Biochemist: The target is a methyltransferase small domain-containing protein from Cyanobacteriota.

Target sequence: MKELLSASPVVGTDLTDLIVTPDPANVFVCPEESQFYSQCLELLVLKRCHPGATVVEFGCGEGSPVINALLRSPFSGTIHGYDLNASACDIAQSTITQYRLNQQYQIYNCSFFSFSHPQADYLIANPPYLPAEDNKIYMPLLHGGQDGAGITNQLLSLDYPQVLLMLSSYSNPVQTINLALAQGYDVVDFMVLPLQFGYYSSEPKVKNTILKLRQQQRAFCSPNIYLLAGVLFKKQAEENVNLSGELLRLITCL

Starting nanobody, numbered sequentially like the target: QVQLVESGGGLVQAGGSLRLSCAASGNLIGVKGVGWYRQTPGSQRELVATIESGFITSAGNTNYVDSVKGRFTISGDNAKNTVYLQMSSLKPEDTAVYYCNLKKAVSGSNGDYDYWGQGTQVTVSS

Here is the predicted structure of the unmutated complex.
Amino acid sequence: MKELLSASPVVGTDLTDLIVTPDPANVFVCPEESQFYSQCLELLVLKRCHPGATVVEFGCGEGSPVINALLRSPFSGTIHGYDLNASACDIAQSTITQYRLNQQYQIYNCSFFSFSHPQADYLIANPPYLPAEDNKIYMPLLHGGQDGAGITNQLLSLDYPQVLLMLSSYSNPVQTINLALAQGYDVVDFMVLPLQFGYYSSEPKVKNTILKLRQQQRAFCSPNIYLLAGVLFKKQAEENVNLSGELLRLITCL
Amino acid sequence: QVQLVESGGGLVQAGGSLRLSCAASGNLIGVKGVGWYRQTPGSQRELVATIESGFITSAGNTNYVDSVKGRFTISGDNAKNTVYLQMSSLKPEDTAVYYCNLKKAVSGSNGDYDYWGQGTQVTVSS
């Protein structure tokens, strides 16, 4: 681990500092992950939420996961998607207009982290979660800090009433789940998908960091497979059933 | 609809200090920046200090006009939706009406909306 990078906390929290070059065609795409995020959104949020629910999305990208969920499931509320990538936002807006979803999905080309945190019933995100000692990796936009959980934990700390987060088993998921419980959340439902390591997670610098985290009991994977979980966190209440024990057993099983 | 309410202006002697506050309310979806501008009669509104979107407390996301660097500090309080301008070592040329500004992204475009407060008078006597 490079000691100087660990002393530069500002770099790990500002996505504009992590973007090497904005390229109109350089948008992250993993079809299996995007489809799974879409299914989690539909089943854990859209089919459960009250009429008129408000949702904020960190990192909407080109919008495909949300758009596909909205095409499959009626939704009477509004999702406000934030992304720093202007080209991705343009693609998302074109597709939203094509499918006449402008009332359900509104895109903002700006940072999600700003002067104020918008009030909403839900926060949803598939945050960057690649662990690496610094952002000098094949795709800096996917860097989630040294353990991969930096952005994820920041989003959780915003304290929204309900939070849907995609958690990778190789990115210190136990800490994130424990932080949520300590902050007053229950795990009220989740979905899990086994995935093969892809091009960006197989990069030697990233994979070596994952292996170090695994030795520390902070990452969980086989040589070829990790688990991705879509987790719905809800503020603790007497009527909730807390599934954190079940989630912890499953996300750590490799 | 966004509303901005400034406070903290007044009369102060040269070398003194003031702290301006701006409380924001209403629909704050898409906020990308907040800041302070000032204006004297017959002149255009001048940028004083801004916090751009990103991490509000990050020093890398603030910008100051040269004439106030080292004397003024902009800061924010997310929990209160409030931005502050701490003004120190005030000079007579700092006399102006100070306006709070909030920029919001326009959904589906690269454009911005600007929202302005009514302004608060700062007068620095020699």

Structural biologist: Every structure and outcome here comes from prediction rather than measurement.

Biochemist: Does L28T/G30N/S53N undermine what the starting binder does well?

Structural biologist: No, it is predicted to build on it, becoming the incumbent, our best so far. Binder T28 replaces leucine's packing against target S116 with side-chain and backbone hydrogen bonds. Where glycine offers target Y82 only a backbone hydrogen bond, N30 bonds to it and lies against target Y82 and Y108. Binder position 53 moves from target S114 to L84. The pose also shifts, so credit cannot be divided.

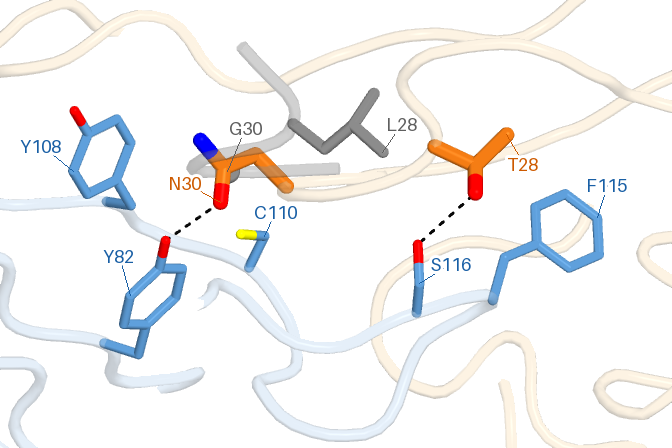
G30N and L28T, with old side chains gray and new ones orange, beside target Y82, Y108 and S116 in blue. Dashes in these pictures mark polar contacts in a single prediction; a bond that most other predictions lack is treated as absent in the text.

Biochemist: How does binding shift, if at all, with I29L/V31R/G108N?

Structural biologist: Sharply downward, in the prediction. In the incumbent, I29 rests against target S116 and P118, V31 meets target F115, and G108 grazes target I107. The variant cannot be placed reliably. Arginine may suit the nonpolar F115 ring poorly, but this step doesn't isolate it.

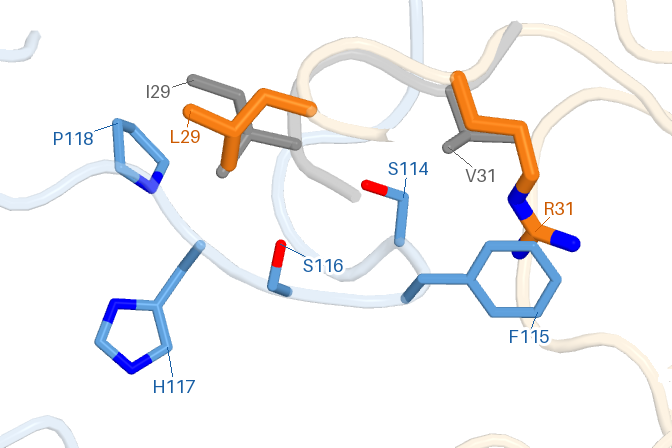
I29L and V31R beside target F115, S116 and P118.

Biochemist: If T57N/N110S were made, would binding suffer?

Structural biologist: No, predicted binding holds steady, and the incumbent stays. Neither residue at binder position 57 engages the target consistently, and N110S gives up only a faint touch on target D90.

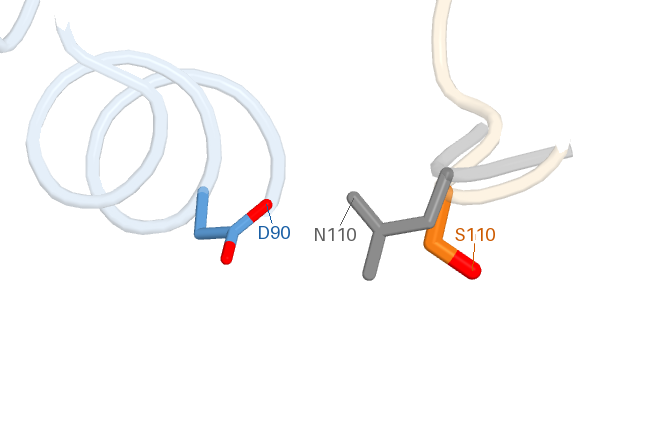
N110S beside target D90.

Biochemist: Is G54N/T57N likely to gain or lose affinity?

Structural biologist: Likely neither; computed affinity holds, so neither substitution is kept. Binder N54 turns glycine's glancing contact with target S111 into a hydrogen bond, while position 57 stays disengaged. An added bond need not bring a gain.

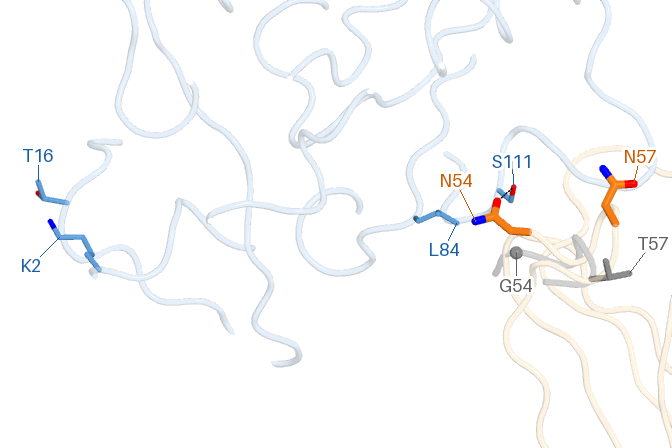
G54N and T57N with target L84 and S111.

Biochemist: Does G54N/N110S/D112Y undermine the incumbent's strengths?

Structural biologist: No, it builds on them in the prediction, and all three carry forward. Binder N54 again bonds to target S111, position 110 drifts from target D90 toward N109, and position 112 still lacks a stable contact. Elsewhere, binder K32 and N78 gain hydrogen bonds to the backbones of target N109 and S114, respectively. Those may help, but no single substitution can claim the gain.

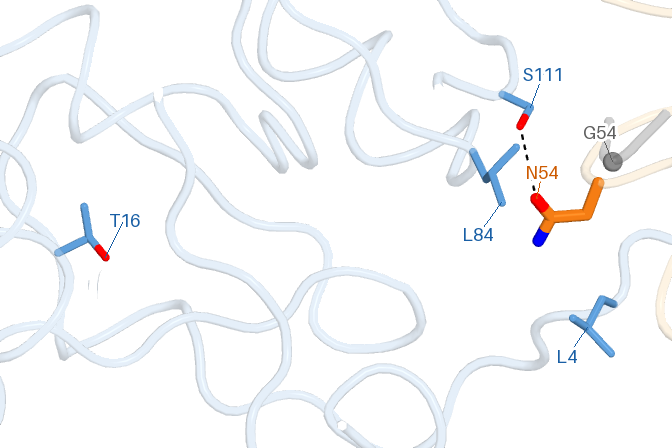
G54N beside target L84 and S111.

Biochemist: Can you tell me how binding shifts with N30Y/V34N/L102F?

Structural biologist: It is predicted to shift far downward, with no dependable bound arrangement. The incumbent's N30 fits against target Y82 and Y108, while its V34 and L102 contact target F115. Larger rings could crowd these sites, and asparagine would put a polar amide against a nonpolar surface.

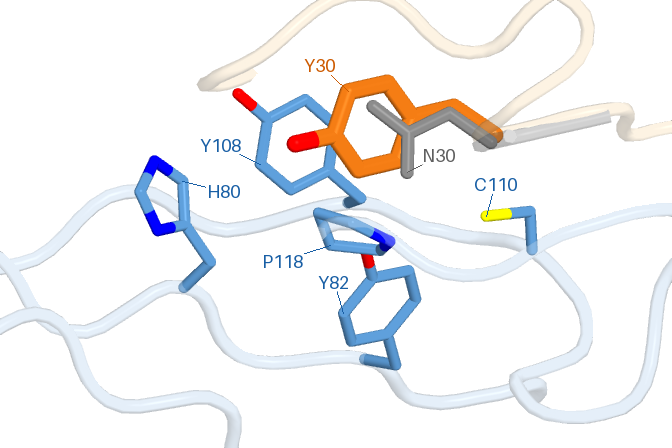
N30Y beside target Y82 and Y108.

Biochemist: Would binding suffer with K32S/V34M?

Structural biologist: Yes, modelled binding suffers greatly. Binder K32 hydrogen-bonds to target N109, including its backbone, and lies along target C110; serine only brushes them. Binder M34 keeps valine's contact with target F115, but binder T28 and N78 lose bonds to the target backbone. Losing lysine's reach is a plausible cause, though methionine's bulk may contribute.

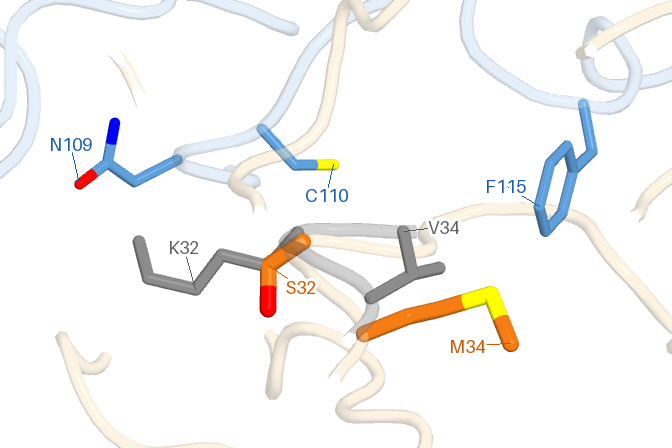
K32S and V34M beside target N109, C110 and F115.

Biochemist: Assess whether T28N/L102F gains or loses affinity.

Structural biologist: It is expected to lose a great deal. The incumbent's T28 hydrogen-bonds to target S116, and both replaced residues touch target F115. No trustworthy pose emerges to explain the loss. Both steps containing L102F fare badly, hinting at crowding, although it never appears alone.

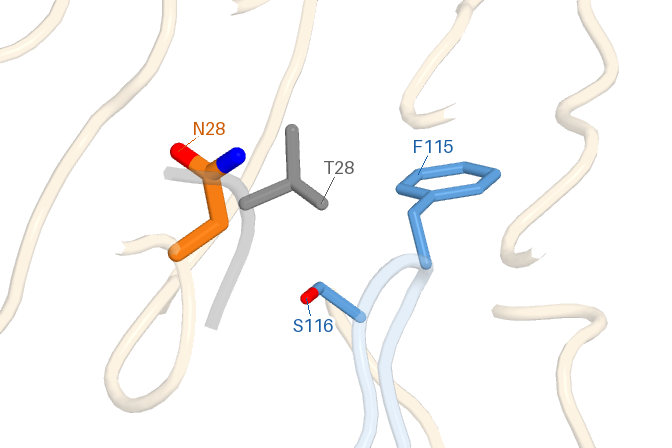
T28N beside target F115 and S116.

Biochemist: Does I56D/Y113E undermine what the incumbent does well?

Structural biologist: No, it is predicted to build on it, and becomes the incumbent. Neither binder position holds a lasting target contact before or after turning acidic, and binder N78 loses its bond to the target S114 backbone. The contacts don't explain this gain.

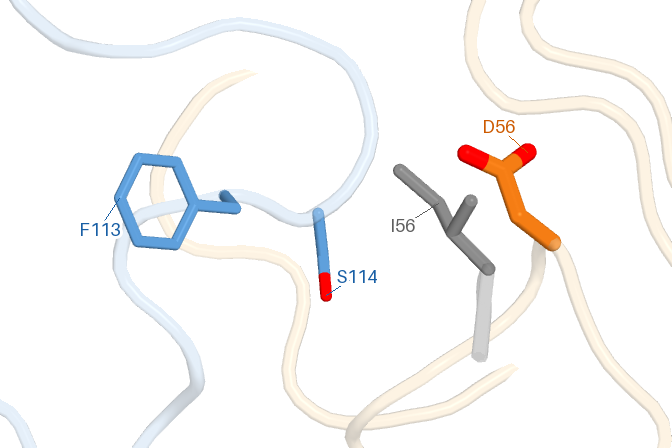
I56D with target F113 and S114.

Biochemist: Which way, if any, does T28S/K32L shift binding?

Structural biologist: Steeply downward, by prediction, leaving no credible pose. Serine keeps the hydroxyl of binder T28, which bonds to target S116, but drops its methyl. Leucine cannot reproduce binder K32's side-chain hydrogen bonds to target N109. Either could matter.

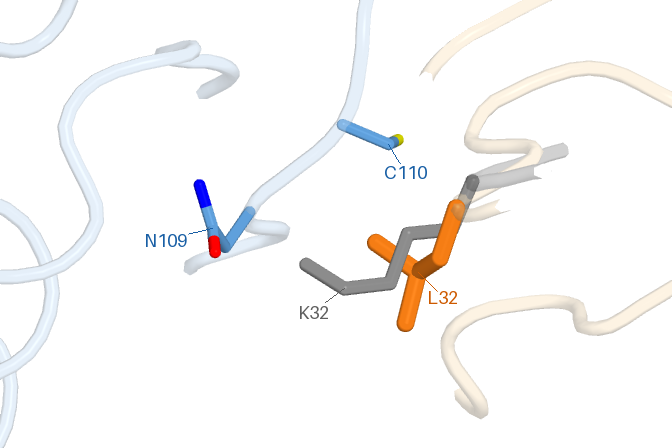
K32L laid onto the earlier design's pose, beside target N109 and C110.

Biochemist: If T28S/V106A/S107Y were made, would binding suffer?

Structural biologist: Yes, predicted binding suffers badly. Binder S28 retains a hydrogen bond to target S116 but loses the backbone pairing, and position 106 remains peripheral. Binder Y107 reaches target Q106 as well as Y108, while binder K32 leaves target C110. The added ring apparently cannot offset a loosened CDR1, the first binding loop.

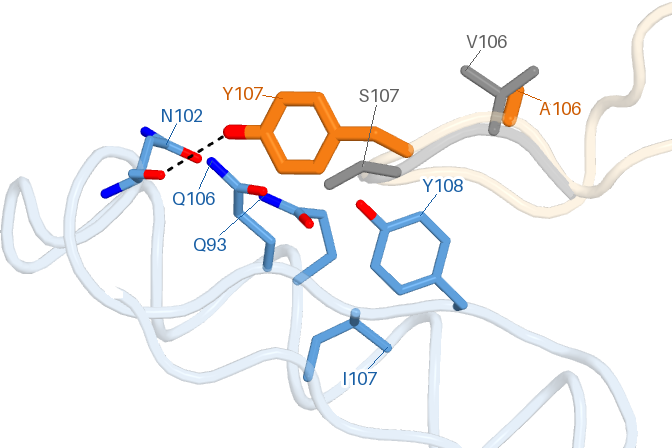
S107Y and V106A beside target Q106, I107 and Y108.

Biochemist: Is T28L/N30G/S107G likely to gain or lose affinity?

Structural biologist: Likely to lose, the prediction says. Binder L28 keeps the backbone pairing with target S116 but has no hydroxyl to bond with. Binder G30 surrenders the hydrogen bond and packing at target Y82, and G107 only skims target Y108. Removing these side chains probably weakens the fit against both tyrosines.

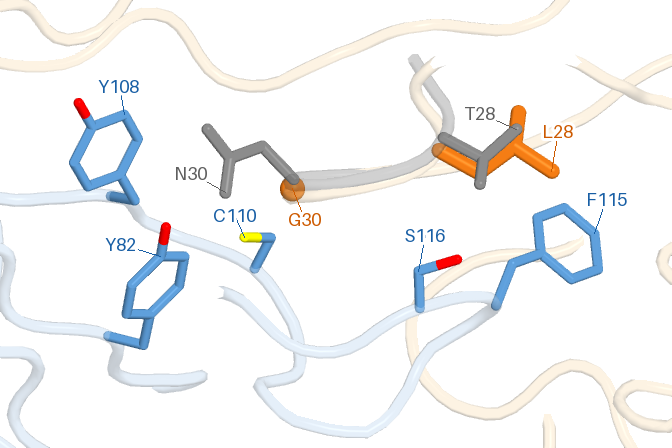
T28L and N30G beside target Y82, Y108 and S116.

Biochemist: Does N30R/A105L/V106F undermine the incumbent?

Structural biologist: Yes, severely in the prediction, and its placement becomes uncertain. The incumbent's N30 and A105 both sit against target Y108, with binder V106 at the fringe. Every replacement is larger, so overcrowding is a reasonable guess.

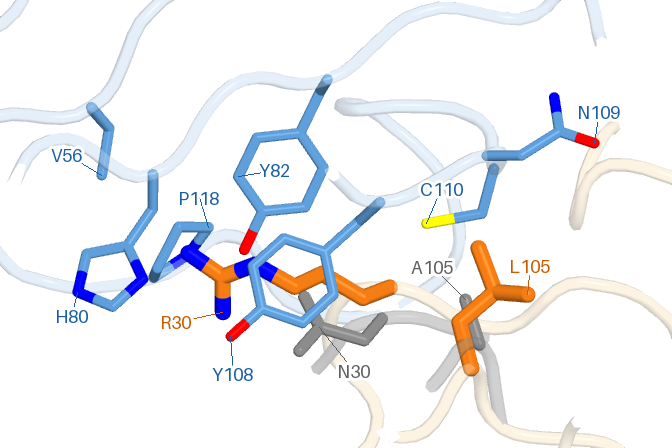
N30R and A105L laid onto the earlier design's pose, beside target Y82, Y108 and C110.

Biochemist: How does binding shift, if at all, with F55D/S107R?

Structural biologist: Computed binding shifts downward. Binder F55 covers target S114 and F115, whereas aspartate meets target L84 instead. Binder R107 keeps target Y108 and adds Q106, and binder D56 reaches target F113. These additions may not repay the lost aromatic packing.

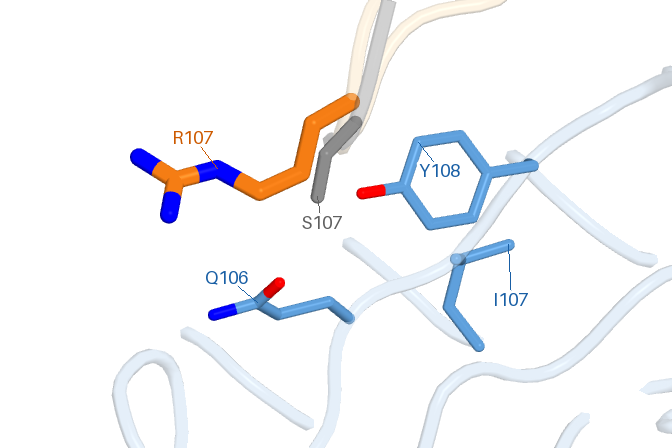
S107R beside target Q106, I107 and Y108.

Biochemist: Would binding suffer with L102R/A105V/S107R?

Structural biologist: Yes, it is expected to suffer heavily. Binder R102 engages target F115 more than leucine does, and V105 preserves alanine's contacts, but R107 leaves target Y108. Binder T28 loses its backbone pairing with target S116, and binder K32 its bond to the target N109 backbone. Added bulk and charge may displace CDR1.

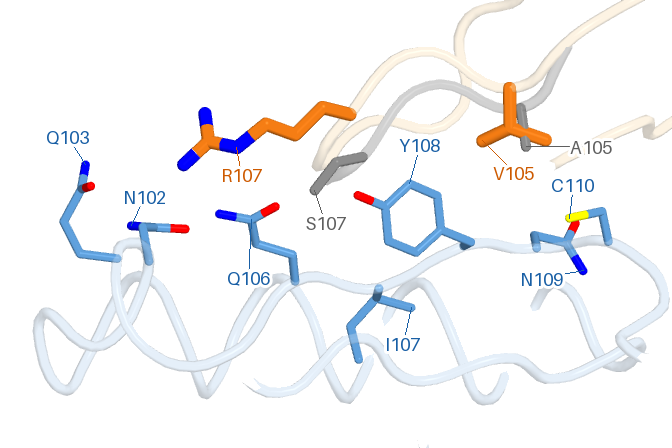
A105V and S107R with target N102, Y108 and C110.

Biochemist: Assess whether T28D/N30F gains or loses affinity.

Structural biologist: A large loss is predicted. Binder D28 abandons the hydrogen bonds to target S116. Binder F30 still leans on target Y82 but cannot hydrogen-bond to it, and neighbouring I29 loses its packing. This stretch seems to prefer compact, neutral polar groups at 28 and 30.

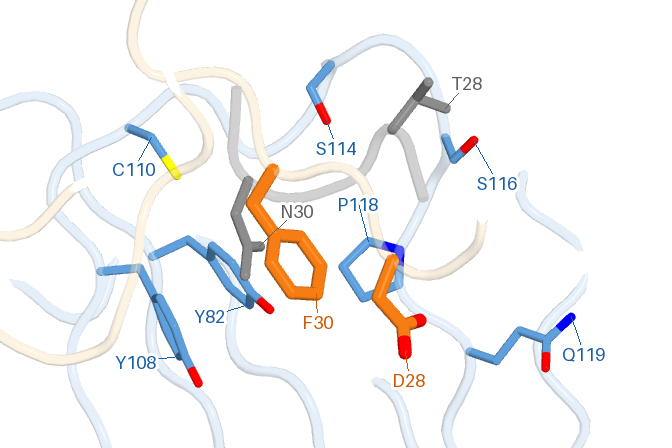
N30F and T28D with target Y82, S116 and P118.

Biochemist: Does F55Y/S107A undermine the incumbent's strengths?

Structural biologist: No, it keeps pace in the prediction, and the incumbent stays. Binder Y55 preserves ring contact with target S114 and F115, and A107 still meets target Y108, although binder K32 slips off target C110. Adding one hydroxyl and removing another appears tolerable here.

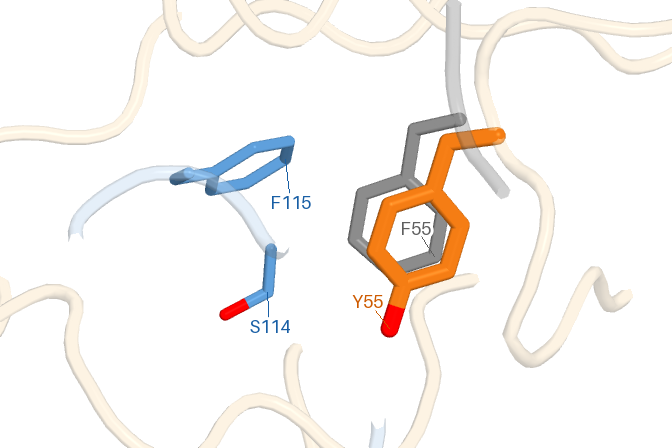
F55Y beside target S114 and F115.

Biochemist: Which design is best overall?

Structural biologist: The one carrying L28T/G30N/S53N/G54N/I56D/N110S/D112Y/Y113E. Its predicted binding is far better than the start's, and its interface is modelled with confidence.

Final sequence: QVQLVESGGGLVQAGGSLRLSCAASGNTINVKGVGWYRQTPGSQRELVATIENNFDTSAGNTNYVDSVKGRFTISGDNAKNTVYLQMSSLKPEDTAVYYCNLKKAVSGSSGYEDYWGQGTQVTVSS

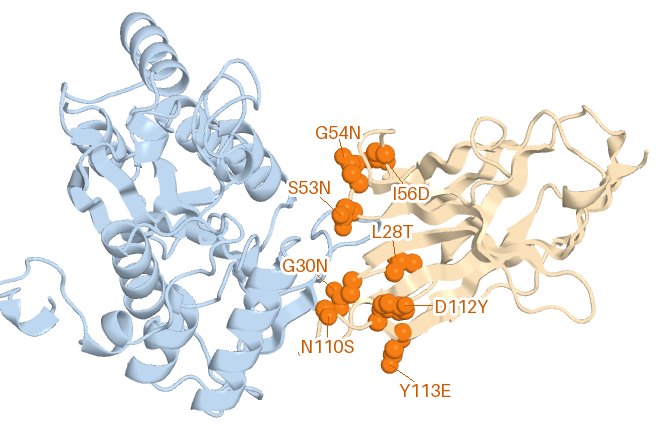
The final complex, target pale blue and binder pale orange, with side chains that differ from the start as orange spheres.

Biochemist: What does this target want from a binder?

Structural biologist: The predictions favor a precisely bonded CDR1: threonine at 28 for target S116, asparagine at 30 for target Y82 and Y108, and lysine at 32 for target N109. They surround target F115 with uncharged binder residues: A24, V31, V34, N78, N81 and an aromatic ring at 55. Beside target Y108 they favor small side chains, alanine at 105 and serine or alanine at 107, while binder G108 pairs with the target I107 backbone.

Because substitutions come in groups, individual preferences remain inferences. Still, the predictions argue against bulk at binder positions 30, 102, 105 and 107, charge in place of the nonpolar side chains around target F115, and giving up CDR1's hydrogen bonds.